Shaping a nanobody against the ribosomal silencing factor RsfS

How does a binder hold a helical surface where charged side chains lie among nonpolar ones? It must cover the greasy patches while offering partners to the polar groups it takes out of water. That is the problem posed by this site on the ribosomal silencing factor RsfS from a Planctomycetota bacterium. Every structure and binding effect described here is inferred by computation, not observed in an experiment.

Target sequence: MCQCYCCHSSSNSTSKFRLKATNNKENARALALGLAHEAFRLKGENIRALDVSDFLYITDYFVIITAQSMRQTKAIAEALQITAKELTSSKGVIEGKASSSWLLADFGSVVVHVLTEESREFYDLDVLWDDAEELQLPDAE

Starting nanobody: EVQLVESGGGVVQPGGSLRLSCVASRISFRYQAMAWYRQTPGNQRDWLATILADGSTNYADSVKGRFTVSRDNAKNTVYLQMNSLRPEDTALYYCRDYTPLYWGQGTLVTVSS

Structure prediction before any mutation:
């Protein structure tokens, strides 16, 4: 059963969100990039950061990360809470069952999806956001 | 290649102050969040402070009120002003760029009489 954060919240006004996001968007971008690079350090794979601010009022960026196992989904999500606290003073909220093949980490301006490869292929999140602008991830090393 | 060069470390008495500098060779510095960490032998690096591109800051509880992070984007430099130093602040101090996982060689701060 898929419960997509974005699907539930899409009915509200987008104009107010966009106006506020302009002032905070540089910080949201830094958060998205910092989270993506931390996931890379933790051996997350196929990492994409997507600018969804033109499509959603509730957040500015998605980060989509493939984990090698259900245990790694939790490990990555928990490590990302540490990075988020350093960048924003908030650990955000992790949603989903422990040892799940799909965890959502909600940091407000950035929402992170950590999925096993099988789940990422099955739910096809990458295609749902095909029109979103993808952030260039800076060189890791 | 990202290079981060820390400097400004030295020996200082308890209660003293030091200002550390970290110069980055990255052309996108003005868009990057930067942080300071420290490390003692046999321990993992401890996060101290982060400064965002817009100048907003976050601090670890252990240094809040004593340490201040700042940045000068024209010089590609981030600073750590350390006041009211204590012997337990003795450590190798590192700056960090959150985008790639690069660490400099650090600058040593020793607080002793």
């Amino acid at each position: 059963m898929c419960q997509c954060y974005c699907c539930h919240s899409s009915s509200n006004s987008t104009s107010k969100f966009r106006l506020k996001a302009t002032n905070n968007k540089e910080n949201a971008r830094a958060l998205a990039l910092g989270l993506a690079h931390e996931a890379f350090r933790l051996k997350g794979e196929n990492i994409r950061a997507l600018d969804v601010s033109d499509f959603l009022y509730i957040t500015d960026y998605f980060v989509i990360i493939t984990a090698q196992s259900m245990r790694q989904t939790k490990a990555i999500a928990e490590a990302l809470q540490i990075t988020a606290k350093e960048l924003t003073s908030s650990k955000g909220v992790i949603e989903g069952k422990a040892s799940s093949s799909w965890l959502l980490a909600d940091f407000g301006s950035v929402v992170v999806h950590v999925l096993t490869e099988e789940s990422r292929e099955f739910y096809d999140l990458d295609v749902l956001w095909d029109d979103a602008e993808e952030l260039q991830l800076p060189d890791a090393e | 290649e990202v290079q981060l060069v820390e400097s400004g470390g030295g020996v200082v008495q308890p209660g003293g102050s030091l200002r550390l500098s970290c110069v980055a060779s990255r052309i996108s510095f003005r868009y990057q969040a930067m942080a300071w960490y420290r490390q003692t032998p046999g321990n993992q690096r401890d996060w101290l402070a982060t400064i965002l591109a817009d100048g907003s800051t976050n601090y670890a509880d252990s240094v809040k009120g004593r340490f201040t992070v700042s940045r000068d984007n024209a010089k590609n430099t981030v600073y750590l002003q350390m006041n009211s130093l204590r012997p337990e602040d003795t450590a190798l101090y590192y700056c960090r760029d959150y985008t790639p996982l690069y660490w400099g060689q650090g600058t040593l701060v020793t607080v002793s009489s």

Numbering runs sequentially along each chain, without an antibody scheme. In the starting model, nanobody Tyr37, Trp47, Thr50, Asn58 and Tyr98 gather around target Glu86, while the CDR3 binding loop also reaches target Leu33, His37, Glu38 and Arg41. Each variant is compared with the parent sequence, the best design so far. All substitutions are in the nanobody.

What follows from changing asparagine 58 to serine in CDR2?

Prediction: Computed affinity falls sharply. Asn58 hydrogen-bonds to the backbone of target Glu86 and rests against Ser89, whereas the variant has no reliable placement on the target. Serine is also polar, but may be too short to make the same bond.

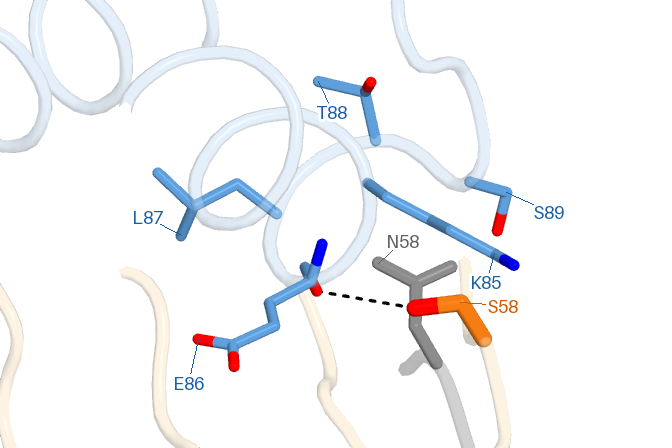
Asparagine 58 to serine near target Glu86 and Ser89, with the old side chain gray, the new one orange and target residues blue. Each close-up shows one of several predicted models, with close polar atoms joined by dashes; the text counts only contacts that most of the models share.

How does CDR2 respond to threonine 50 to aspartate together with asparagine 58 to alanine?

Prediction: Predicted affinity falls steeply, and the binding arrangement becomes uncertain. Both original residues hydrogen-bond to the backbone of target Glu86. Alanine's side chain cannot do so, and aspartate would bring negative charge close to a glutamate. Either could be responsible.

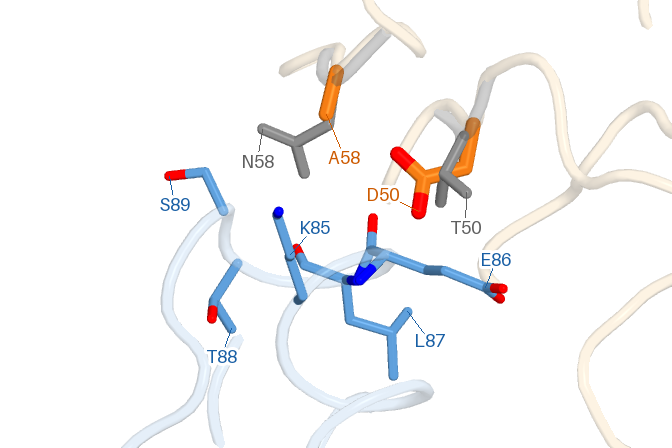
Threonine 50 to aspartate and asparagine 58 to alanine, overlaid on the parent pose near target Glu86, Leu87 and Ser89.

What does leucine 101 to glycine do in CDR3?

Prediction: Modelled affinity rises, and the variant becomes the parent sequence. Leu101 lies against target Arg41, while glycine makes no lasting contact. Nanobody Arg96 now approaches the like charge of Arg41, and Thr50 loses touch with target Leu87. These contacts do not explain the gain, though glycine may let the loop bend more comfortably.

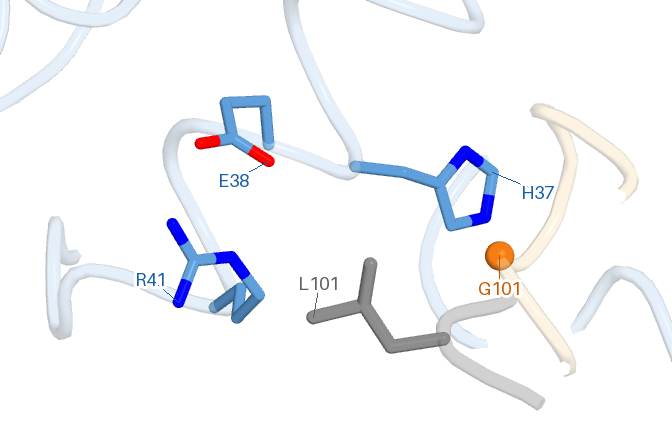
Leucine 101 to glycine beside target His37, Glu38 and Arg41.

What about threonine 50 to tryptophan in CDR2 with tyrosine 98 to phenylalanine in CDR3?

Prediction: There is a large fall in predicted affinity, with no dependable model of the complex. Thr50 and Tyr98 both hydrogen-bond to target Glu86, and Tyr98 also covers Thr83 and Leu87. Phenylalanine lacks the bonding hydroxyl and tryptophan may crowd the site, but their effects cannot be separated.

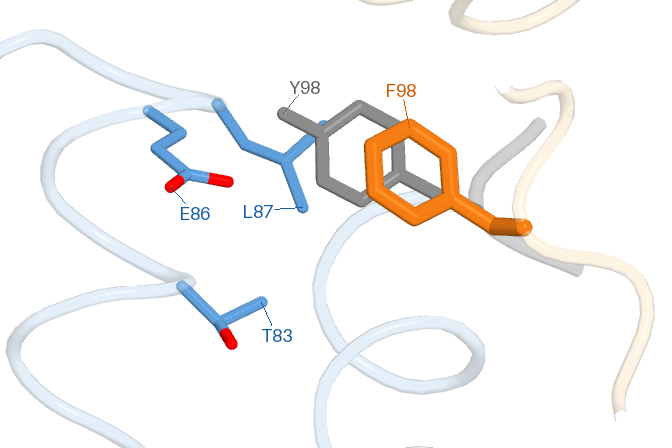
Tyrosine 98 to phenylalanine, overlaid on the parent pose beside target Thr83, Glu86 and Leu87.

How do threonine 50 to proline and leucine 52 to asparagine affect CDR2?

Prediction: Expected affinity falls far below the parent's, and no convincing pose emerges. Proline cannot donate a hydrogen bond to target Glu86 and may distort the strand. Asparagine puts a polar group where Leu52 meets the nonpolar target Leu87. Both are plausible costs.

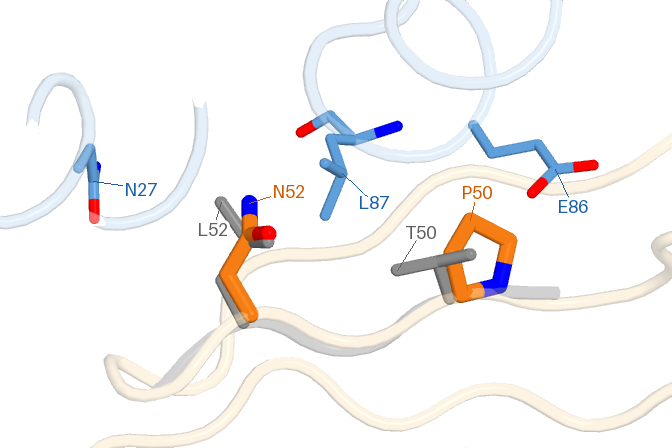
Threonine 50 to proline and leucine 52 to asparagine, overlaid on the parent pose near target Asn27, Glu86 and Leu87.

What is the effect of proline 100 to histidine in CDR3?

Prediction: Predicted affinity falls. Proline sits against target His37, whereas histidine meets Pro138. Nanobody Tyr31 gains contact with target Glu26, and Asn58 trades a backbone bond to target Leu87 for one to Lys85. However, Arg96 loses its salt bridge to target Glu38 and Thr50 its packing against Glu86, which may outweigh the gains.

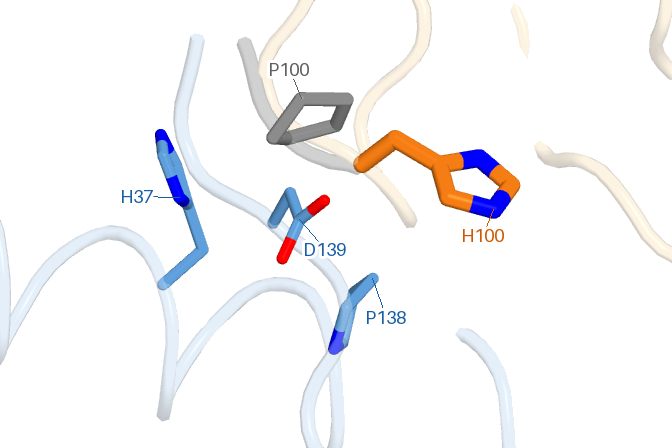
Proline 100 to histidine near target His37, Pro138 and Asp139.

What comes of arginine 26 to tyrosine in CDR1 plus asparagine 58 to arginine in CDR2?

Prediction: Modelled affinity falls heavily, leaving the nanobody's position unresolved. Nanobody Arg26 has no stable target contact, while Asn58 bonds to the backbone of target Glu86 and Leu87. A long arginine fitting poorly there is the likelier cause, although the pair does not isolate it.

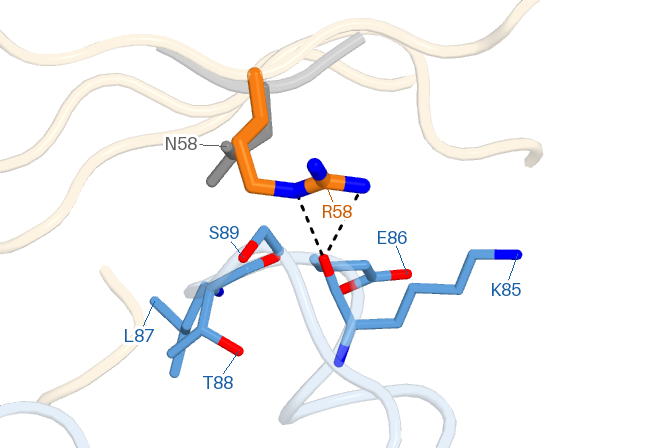
Asparagine 58 to arginine beside target Lys85 through Ser89.

And asparagine 58 to lysine alone?

Prediction: A steep fall in computed affinity follows, without a trustworthy pose. Positive charge might seem suited to target Glu86, but Asn58 engages the backbone there. A compact amide probably meets that geometry better than a long, flexible amine.

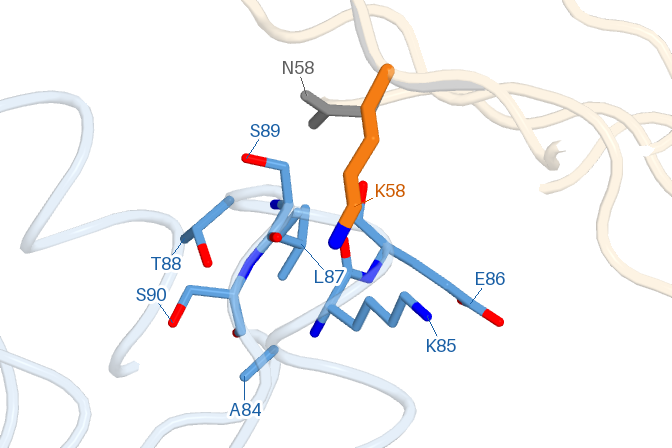
Asparagine 58 to lysine, overlaid on the parent pose beside target Ala84 through Ser90.

What happens with tyrosine 31 to serine in CDR1?

Prediction: Predicted affinity holds about level, so the parent stays. Tyr31 has no persistent contact, and serine only grazes target Glu26. Nanobody Arg96 also moves away from target Arg41. The aromatic ring appears to contribute little.

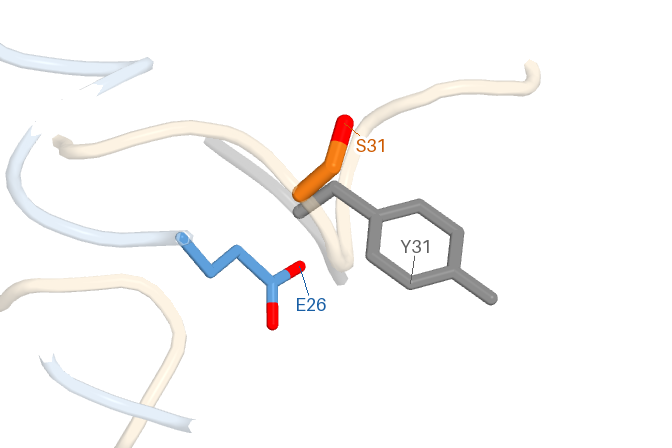
Tyrosine 31 to serine near target Glu26.

How does glutamine 32 to glutamate in CDR1 combine with threonine 99 to valine in CDR3?

Prediction: Expected affinity rises, and both substitutions are kept. Neither residue at position 32 holds a target contact. Thr99 touches target His37, while valine reaches Leu33 and Pro138 as well. Exchanging a hydroxyl for a methyl plausibly suits these nonpolar neighbors, though glutamate may contribute too.

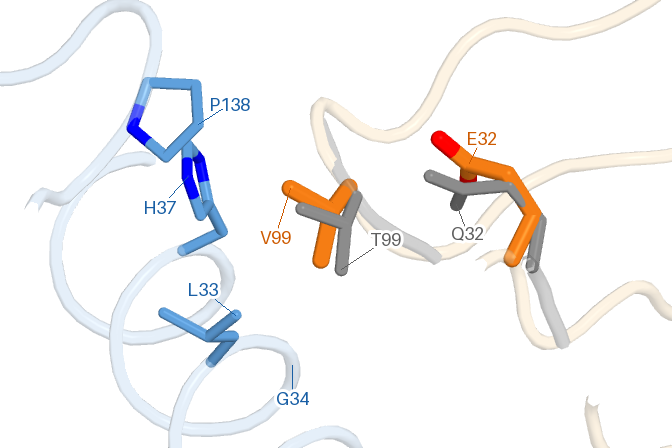
Threonine 99 to valine and glutamine 32 to glutamate, with target Leu33, Gly34, His37 and Pro138.

Where do tyrosine 31 to lysine in CDR1 and leucine 52 to tyrosine in CDR2 lead?

Prediction: Predicted affinity falls by a wide margin, and the docking becomes unreliable. Tyr31 makes no regular contact, but Leu52 lies against target Asn27, where a larger ring may not fit. The added lysine charge could also matter.

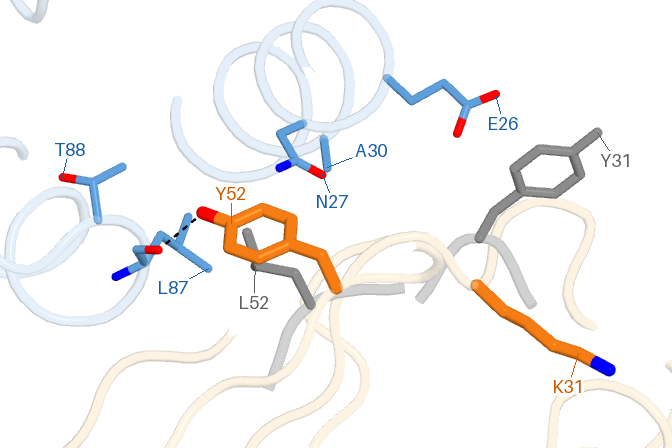
Leucine 52 to tyrosine and tyrosine 31 to lysine near target Glu26, Asn27, Ala30 and Leu87.

What results from tyrosine 31 to isoleucine in CDR1 alongside proline 100 to histidine in CDR3?

Prediction: Computed affinity rises, making this the new parent sequence. Position 31 stays out of steady contact, and position 100 exchanges target Asp139 for Pro138. Two salt bridges appear, from nanobody Glu32 to target Arg29 and from nanobody Arg96 to target Glu86. Asn58 again shifts a backbone bond from target Leu87 to Lys85. Histidine alone was unfavorable in an earlier parent, so its effect may depend on Ile31 or on the intervening Glu32 and Val99.

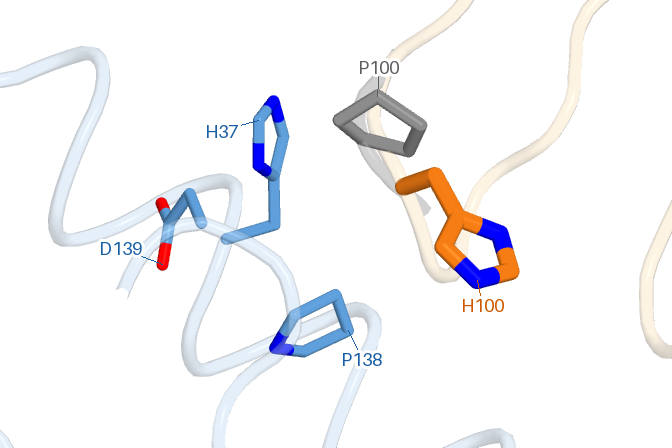
Proline 100 to histidine with target His37, Pro138 and Asp139.

What does aspartate 54 to glutamate do in CDR2?

Prediction: Modelled affinity is essentially unchanged, and aspartate stays. Its hydrogen bond to target Asn27 gives way to packing against Glu26 and Asn27, while nanobody Val99 loses contact with target Ala30. The longer acid seems to trade contacts without net benefit.

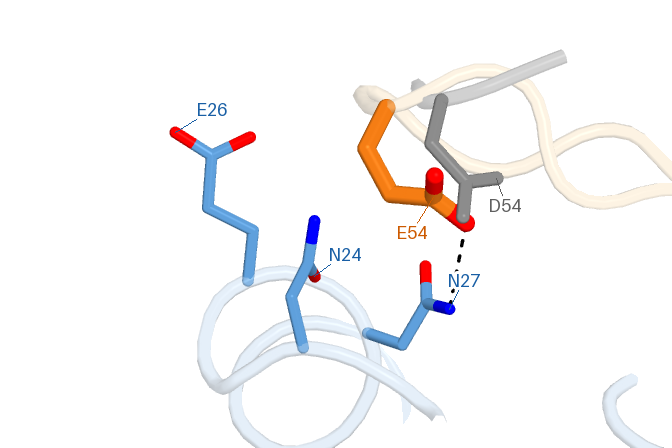
Aspartate 54 to glutamate near target Asn24, Glu26 and Asn27.

What about serine 56 to threonine in CDR2 with valine 99 to isoleucine in CDR3?

Prediction: Predicted affinity rises, and both are carried forward. Position 56 only brushes target Asn27 either way. In this parent Val99 touches target Ala30 and Leu33, and isoleucine adds Pro138. The extra carbon may fill the nonpolar patch better, though threonine's share is unknown. The gain comes despite a lost salt bridge between nanobody Arg30 and target Glu26.

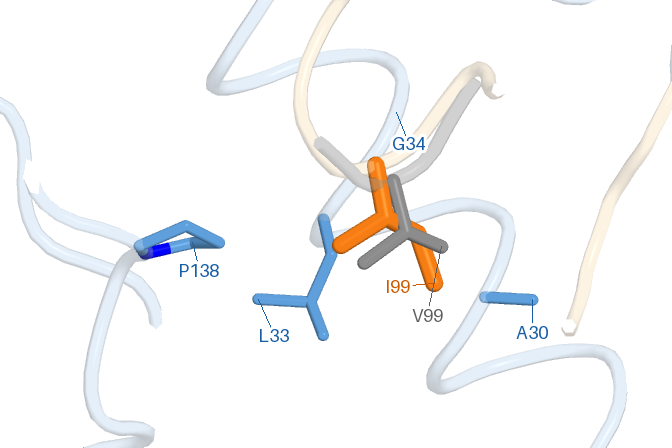
Valine 99 to isoleucine among target Ala30, Leu33, Gly34 and Pro138.

How does asparagine 58 to glutamine fare in CDR2?

Prediction: Expected affinity falls, so asparagine remains. Asn58 hydrogen-bonds to target Ser89 and the backbone of Lys85 and Glu86, whereas glutamine merely leans on Thr88 and Ser89. One more carbon probably carries the amide past its partners. Nanobody Glu1 also nears the like charge of target Glu141.

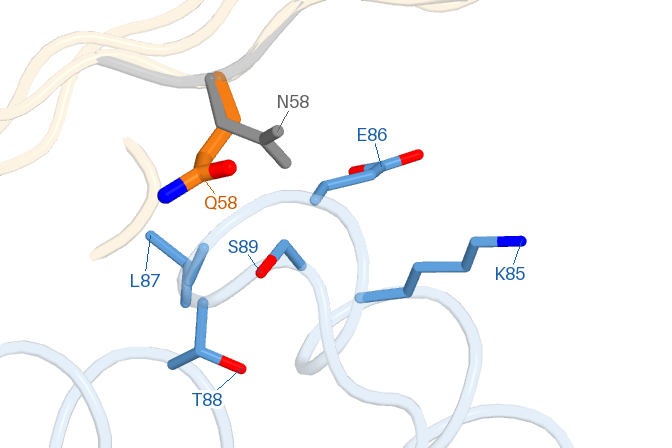
Asparagine 58 to glutamine beside target Lys85 through Ser89.

The best design overall carries Ile31, Glu32, Thr56, Ile99, His100 and Gly101. Its predicted affinity is far above that of the starting nanobody, and its interface is modelled with confidence.

Final nanobody: EVQLVESGGGVVQPGGSLRLSCVASRISFRIEAMAWYRQTPGNQRDWLATILADGTTNYADSVKGRFTVSRDNAKNTVYLQMNSLRPEDTALYYCRDYIHGYWGQGTLVTVSS

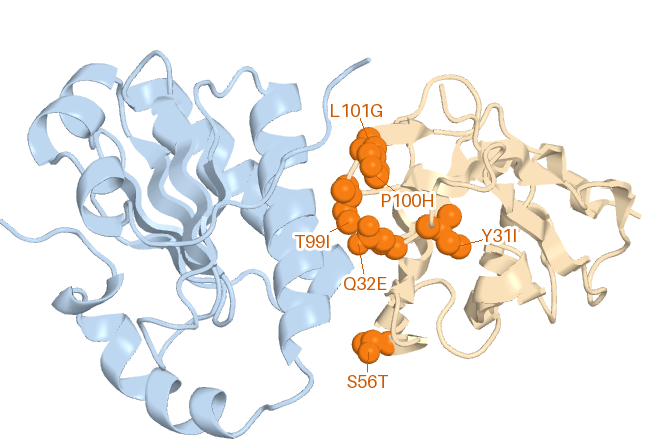
The whole final complex, with the target pale blue, the nanobody pale orange and side chains that differ from the start as orange spheres.

What does this target want from a binder? The predictions favor a close-fitting polar network around target Glu86: hydrogen bonds from nanobody Tyr37, Thr50 and Tyr98, packing from Trp47, and the short amide of Asn58 against the target backbone. They favor a branched, nonpolar residue at nanobody position 99, facing target Ala30, Leu33 and Pro138. Complementary charges complete the model, with nanobody Arg96 meeting target Glu38 and Glu86, and nanobody Glu32 meeting target Arg29. Nanobody Leu52 and Asp54 address target Asn27, although glutamate serves about as well at 54. Glycine is preferred to leucine at 101, while histidine at 100 depends on its context.

The clearest thing to avoid, by these predictions, is shortening, lengthening or charging the side chain at nanobody position 58. Replacing Thr50, Leu52 or Tyr98 also looks risky, though each was changed only alongside another residue.